Side-chain swaps in a minibinder against a bacteriocin immunity protein

The target is a bacteriocin immunity protein from Lactobacillales.

Target sequence: MDKEIKNNAQRYVGDLIKLLESRTEQPSKLLDITDVLSQVSLKLDSESNPEVLVNKLVNYIRSVAIAGRINFSKEEEALVIELGTIGQKAGINGQYMADFSDKSQFYGIFDKNKIPRR

Starting binder: SEELERIERELEELEREAQRAFERRERELHRINREWKREGGTEGDARQRRGAMRLLKEHHRFGMRAIREELRRVRERLRRQ

Folding the sequences together gives this model.
Amino acid sequence: MDKEIKNNAQRYVGDLIKLLESRTEQPSKLLDITDVLSQVSLKLDSESNPEVLVNKLVNYIRSVAIAGRINFSKEEEALVIELGTIGQKAGINGQYMADFSDKSQFYGIFDKNKIPRR
Amino acid sequence: SEELERIERELEELEREAQRAFERRERELHRINREWKREGGTEGDARQRRGAMRLLKEHHRFGMRAIREELRRVRERLRRQ
């Protein structure tokens, strides 16, 4: 069950990264989104609660896309929706009060990658 | 027990905080929508805002339901003590 969720989330994250990175224009807010997508991809396999991680991811994507006026294609939107469906399974554990657009929530003090500045 | 009472208080606070956070974000999205309409926003802008609002409402609905269900269970256990 967790393995299927992780596999699906990995696939959706990977496909979304490919689509977003293939865009000709790469404004800073788009780079913020692909940075976080990449970080989540690194963490998903070891994540004890992947639905919570994906819930945080989807909220981040929507918040930053609004702030940056990043409009998703039909294919990109479908992937964000699929991730949202996974994130809904977080239930109580998905309720948090943190700023959804805070990039640092995806980087721990011991993570190998530093928070990329964009 | 004292543990159950603590959990009850934490869930009640989470419920209130989640509701306030939802209301703040809902207002923020409405404000952004009005600003974009004044600026001649595109259909893509409108679609993006609708998706963000849908996500916000769905997560709030599911999250509040989960909190309230757990609160009900904790209160029932407290009554049986």
């Amino acid at each position: 069950m967790d393995k299927e969720i992780k596999n699906n989330a990995q696939r959706y994250v990977g496909d979304l990264i490919k689509l977003l990175e293939s865009r000709t224009e790469q404004p800073s807010k788009l780079l913020d989104i692909t940075d976080v997508l990449s970080q989540v991809s690194l963490k998903l396999d070891s994540e004890s609660n992947p639905e919570v991680l994906v819930n945080k991811l989807v909220n981040y994507i929507r918040s930053v896309a609004i702030a940056g006026r990043i409009n998703f294609s039909k294919e990109e939107e479908a992937l964000v929706i699929e991730l949202g469906t996974i994130g809904q399974k977080a239930g109580i554990n998905g309720q948090y009060m943190a700023d959804f657009s805070d990039k640092s929530q995806f980087y721990g003090i011991f993570d190998k990658n530093k928070i990329p500045r964009r | 027990s004292e543990e159950l009472e603590r959990i009850e208080r934490e869930l009640e606070e989470l419920e209130r905080e989640a509701q306030r956070a939802f209301e703040r974000r809902e207002r923020e999205l409405h404000r952004i929508n009005r600003e974009w309409k004044r600026e001649g926003g595109t259909e893509g802008d409108a679609r993006q805002r609708r998706g963000a609002m849908r996500l916000l409402k769905e997560h709030h609905r599911f999250g509040m339901r989960a909190i309230r269900e757990e609160l009900r269970r904790v209160r029932e256990r407290l009554r049986r003590q």

All structures and binding effects described here are predicted by computation, and none has been measured.

1. First we look at Ala21→Ile + Trp36→Phe, and the predicted call is reduced binding. Both sit in the binder's first helix, where Ala21 has no steady target contact and Trp36 lies against target Ile66 and Arg69. The variant has no reliable docked position. A smaller ring may cover that patch less well, but the two swaps are not separated.

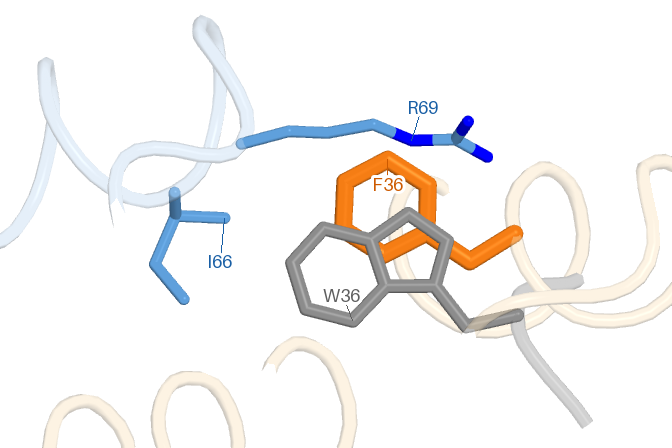
Trp36→Phe beside target Ile66 and Arg69, with the old side chain gray, the new one orange and target residues blue. Dashes in these pictures mark polar contacts in a single prediction; a bond that most other predictions lack is treated as absent in the text.

2. In terms of predicted binding, Glu17→Leu + Trp36→Gln is a setback from the working design, still the starting sequence. Binder Glu17, in the first helix, has no consistent partner here. No convincing complex forms, and I suspect position 36, where an amide would be a poor substitute for the broad indole against target Ile66 and Arg69.

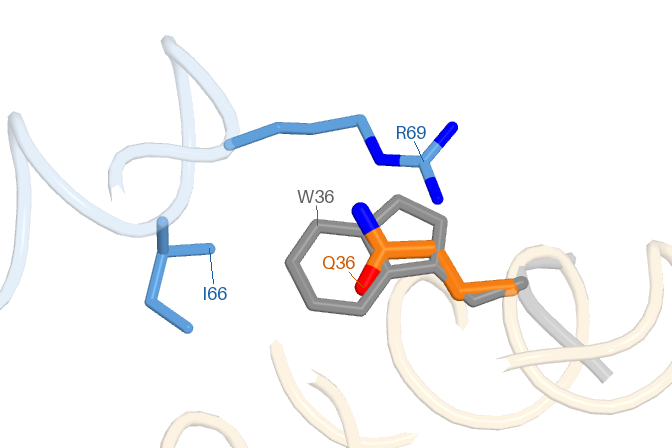
Trp36→Gln, overlaid on the earlier design's pose, with target Ile66 and Arg69.

3. When Trp36→Glu is introduced into the working design, predicted binding declines. This swap comes alone, so it shows that the tryptophan matters. Glutamate could in principle pair with target Arg69, yet the binder's placement becomes uncertain. Charge apparently cannot replace a ring that covers both the arginine and target Ile66.

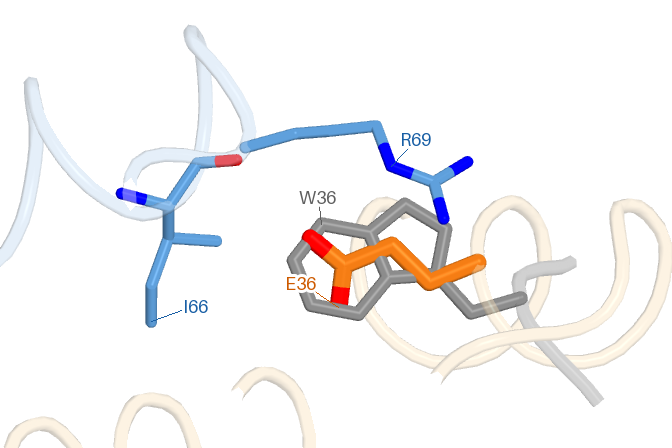
Trp36→Glu with target Ile66 and Arg69.

4. Honestly, the Phe62→Leu + Gly63→Asn mutant looks like a step backward in predicted binding. On the binder's second helix, Phe62 rests on target Gln88, while Gly63 grazes target Gly91 and Gln95. Leucine offers less surface and asparagine needs more room. Either could hurt, but there is no trustworthy pose to tell us which.

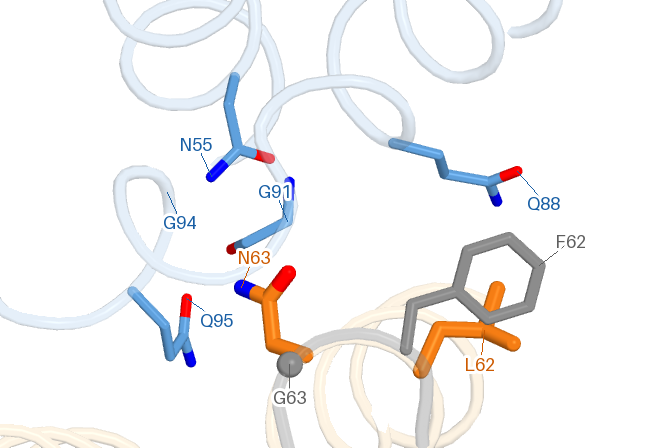
Phe62→Leu + Gly63→Asn with target Asn55, Gln88, Gly91, Gly94 and Gln95.

5. Versus the working design, Gly41→Met is predicted to bind far better, and it is carried forward. This residue lies in the loop between the helices and only brushes target Arg69, before and after. The backbone of neighboring binder Gly40, however, gains a hydrogen bond to that arginine, while binder Arg25 and Ile67 lose their packing on target Phe100 and Ile92, respectively. Replacing a flexible glycine may settle the loop into a shape that suits the new bond.

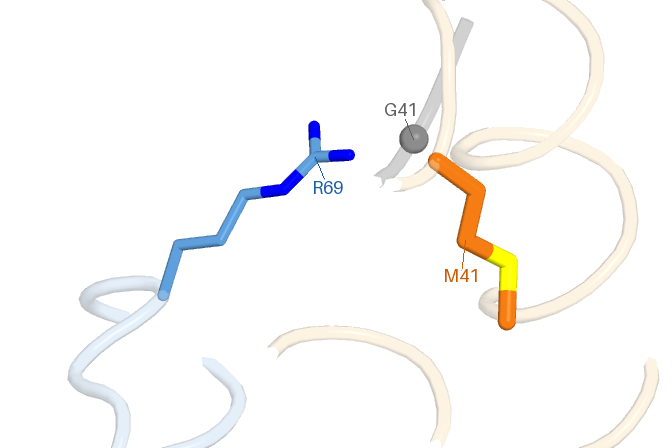
Gly41→Met with target Arg69.

6. With Leu14→Pro in place, the binder is predicted to underperform the working design badly. Leu14 lightly touches target Ile92 and Gln95, whereas proline keeps no steady contact. The pose shifts, and binder His59 loses a hydrogen bond to the backbone of target Gly84, along with packing on target Gly87 and Gln88. Proline lacks a backbone NH and probably distorts the first helix, which would explain such distant effects.

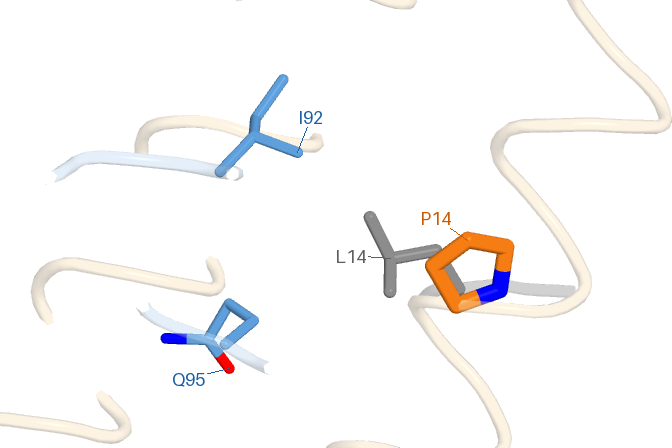
Leu14→Pro with target Ile92 and Gln95.

7. Next we look at Arg54→Ala, and the predicted call is essentially unchanged binding. Arg54, on the second helix, leans on target Ile81, and alanine gives up that contact. The packing seems dispensable in this setting, but with nothing gained, the arginine stays.

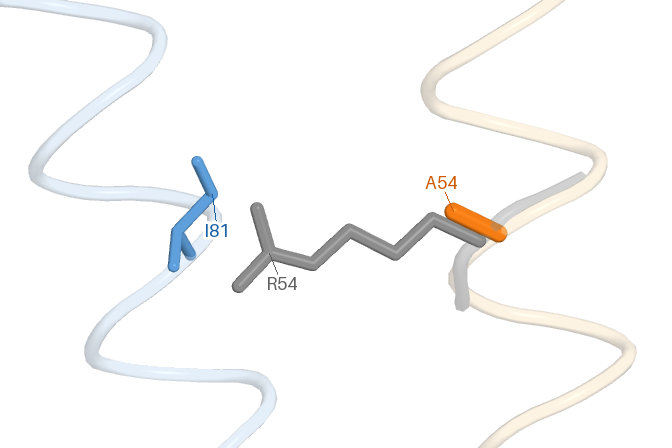
Arg54→Ala with target Ile81.

8. In terms of predicted binding, Gln48→Tyr + Gly63→Gln is a large step backward. Binder Gln48, in the second helix, nestles against target Ala65 and Ile66 and hydrogen-bonds to target Asn71 and the backbone of Ile66 and Ile70. Tyrosine is unlikely to reproduce that amide network, and glutamine at 63 may crowd target Gly91 and Gln95. The variant cannot be placed reliably, so both ideas remain inferences.

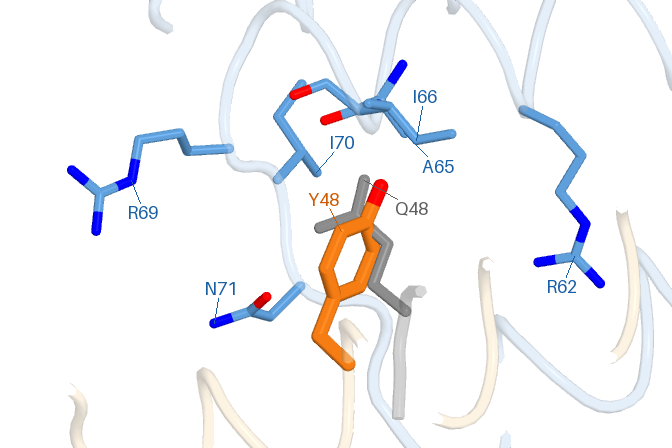
Gln48→Tyr with target Arg62, Ala65, Ile66, Arg69, Ile70 and Asn71.

9. When Glu39→Ile + Gln48→Tyr goes into the working design, predicted binding falls sharply. Isoleucine cannot keep the salt bridge from first-helix Glu39 to target Arg69, and again no dependable pose emerges. Both variants carrying Tyr48 fare badly, which casts suspicion on it, though neither tests it alone.

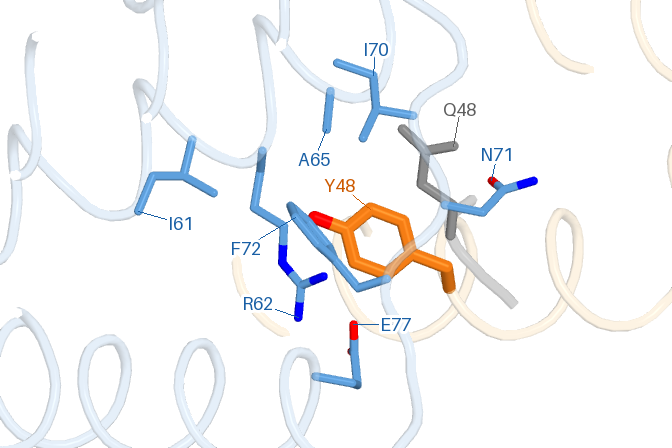
Gln48→Tyr, overlaid on the earlier design's pose, with target Ile61, Arg62, Ala65, Ile70, Asn71, Phe72 and Glu77.

10. Honestly, Met64→His + Ala66→Tyr looks like a loss in predicted binding. Both are on the second helix. Position 64 trades a glancing contact with target Gln95 for one with Ile92, and Tyr66 sits on target Gly91 as alanine does. Target Ile92 gains packing from binder Leu14 and Ile67 but loses binder Glu70. The ring may be too bulky for this close approach, although the contacts give no clear explanation.

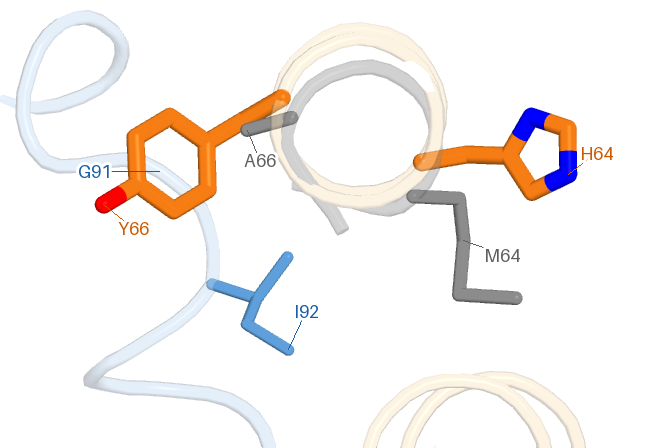
Met64→His + Ala66→Tyr with target Gly91 and Ile92.

11. Versus the working design, Arg25→Leu + Ala66→Phe is predicted to bind far worse. First-helix Arg25 hydrogen-bonds to target Ser63 at this stage, which a leucine side chain cannot do, and position 66 again carries a ring where a methyl meets target Gly91. With no credible docking to inspect, either swap could be responsible.

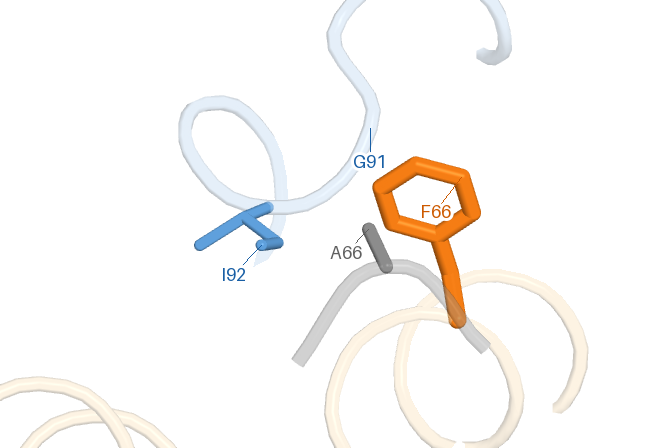
Ala66→Phe with target Gly91 and Ile92.

12. With Leu11→Met + Asp45→Trp in place, predicted binding falls far short of the working design. First-helix position 11 skims target Ile92 either way. Asp45, early in the second helix, packs and forms a salt bridge with target Arg69 and hydrogen-bonds to target Asn71. Tryptophan manages only a backbone hydrogen bond to that asparagine. Binder Gly40 also loses its bond to the arginine, and new contacts, including binder Arg47 on target Lys74, apparently do not compensate.

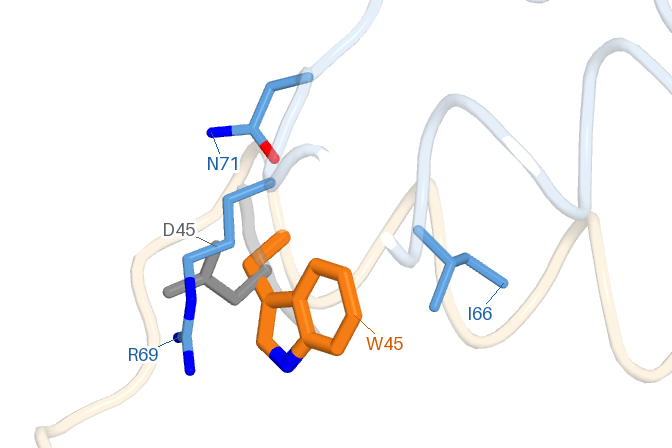
Asp45→Trp with target Ile66, Arg69 and Asn71.

13. Now we look at Gly44→Ala + Asp45→Phe, and the predicted call is much weaker binding. Position 44 remains in faint contact with target Asn71. Phe45 lies against target Arg69 and Asn71, but the aspartate's polar bonds are gone, as is the bond from binder Gly40. Even with binder Glu35 now pairing with the arginine, the site seems to need its carboxylate at 45.

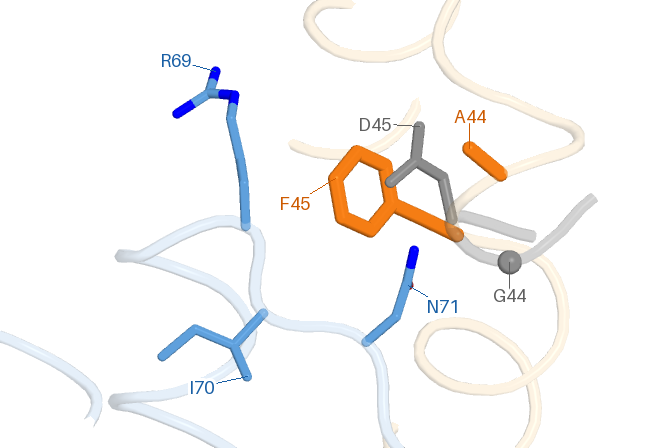
Gly44→Ala + Asp45→Phe with target Arg69, Ile70 and Asn71.

14. In terms of predicted binding, Glu17→Gly is neither a gain nor a loss. In the working design Glu17 now rests against target Met97, which glycine hardly reaches. That contact appears to contribute little, and the swap is not kept.

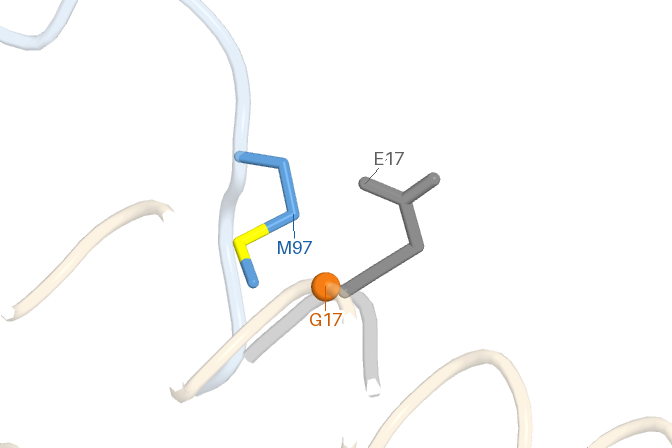
Glu17→Gly with target Met97.

15. When Ile7→Tyr + Arg49→Tyr is introduced, predicted binding improves, and both swaps join the working design. First-helix position 7 has no lasting target contact before or after, and second-helix position 49 loses its slight touch on target Ile66. Binder Arg25 regains its packing on target Phe100. The benefit may be indirect, since the tyrosines' own contacts do not explain it.

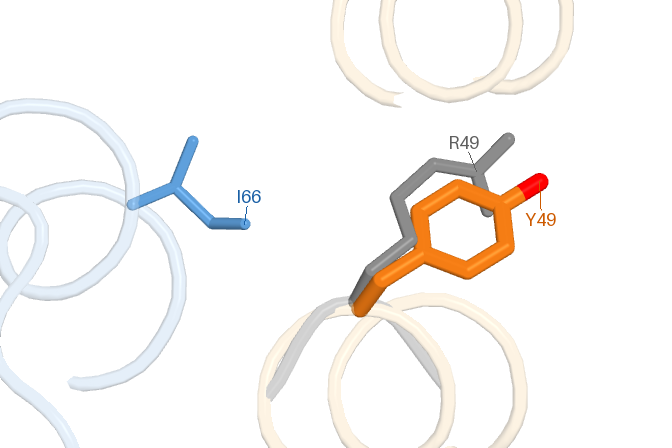
Arg49→Tyr with target Ile66.

16. Honestly, Leu55→His + Glu58→Thr looks like an improvement in predicted binding, and both second-helix swaps are kept. Leu55 packs against target Val58, Asn59 and Arg62; histidine retains the valine and arginine contacts and hydrogen-bonds to the asparagine. Position 58 exchanges a hydrogen bond to target Gln88 for packing. Binder Arg54 gains a salt bridge to target Glu77, and binder His59 a bond to the backbone of target Gly94. Binder Gln48 picks up target Phe72 while losing Ala65 and its bonds to Ile66 and Asn71. Histidine plausibly suits this partly polar patch, but the credit belongs to the pair.

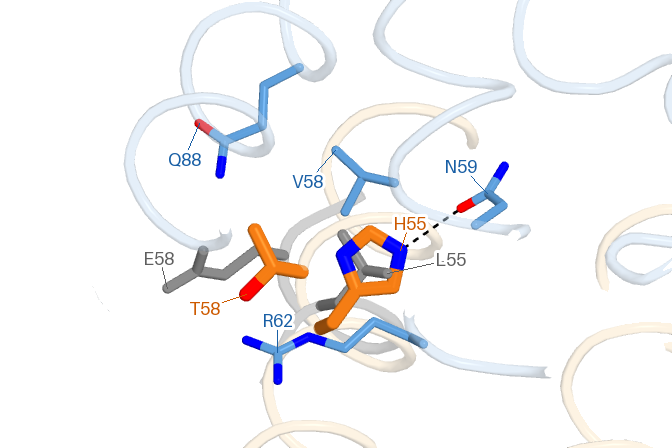
Leu55→His + Glu58→Thr with target Val58, Asn59, Arg62 and Gln88.

17. Versus the working design, Asp45→His + Ala52→Leu is predicted to bind far worse. His45 only grazes target Arg69 and Asn71, and binder Gly40 again loses its hydrogen bond. Further along the second helix, Leu52 keeps alanine's contact with target Ile66 and also reaches target Arg62. That bulk may contribute, but the missing carboxylate is the common thread with steps 12 and 13.

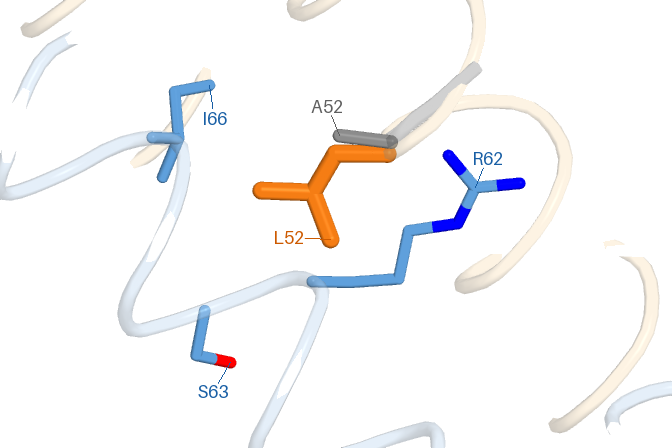
Ala52→Leu with target Arg62, Ser63 and Ile66.

The best design overall comes from step 16 and is predicted to bind far better than the start. It carries Ile7→Tyr + Gly41→Met + Arg49→Tyr + Leu55→His + Glu58→Thr.

Final binder: SEELERYERELEELEREAQRAFERRERELHRINREWKREGMTEGDARQYRGAMRHLKTHHRFGMRAIREELRRVRERLRRQ

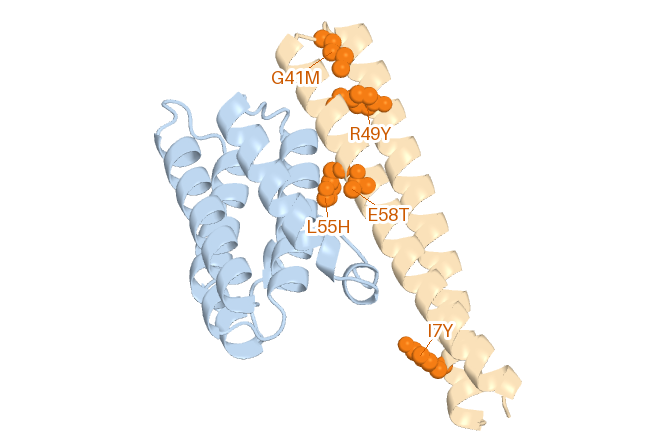
The whole final complex, with the target pale blue, the binder pale orange and side chains that differ from the start as orange spheres.

The predictions favor a binder that surrounds target Arg69, with tryptophan at 36, carboxylates at 39 and 45, and a backbone hydrogen bond from Gly40, apparently helped by methionine at 41. Nearby, binder Leu29, Ile32, Trp36 and Ala52 give target Ile66 a hydrophobic cover, while binder Gln48 offers an amide to the backbone of target Ile70.

Further along, they favor His55 paired with Thr58, in a design that keeps Phe62 against target Gln88 and small residues at 63 and 66 near target Gly91. The tyrosines at binder positions 7 and 49 are favored together, while the side chains at 17 and 54 look dispensable where tested. The clearest things to avoid are proline at 14 and loss of Trp36. Rings at 45, 48 and 66 also look unfavorable, though that evidence comes entirely from paired swaps.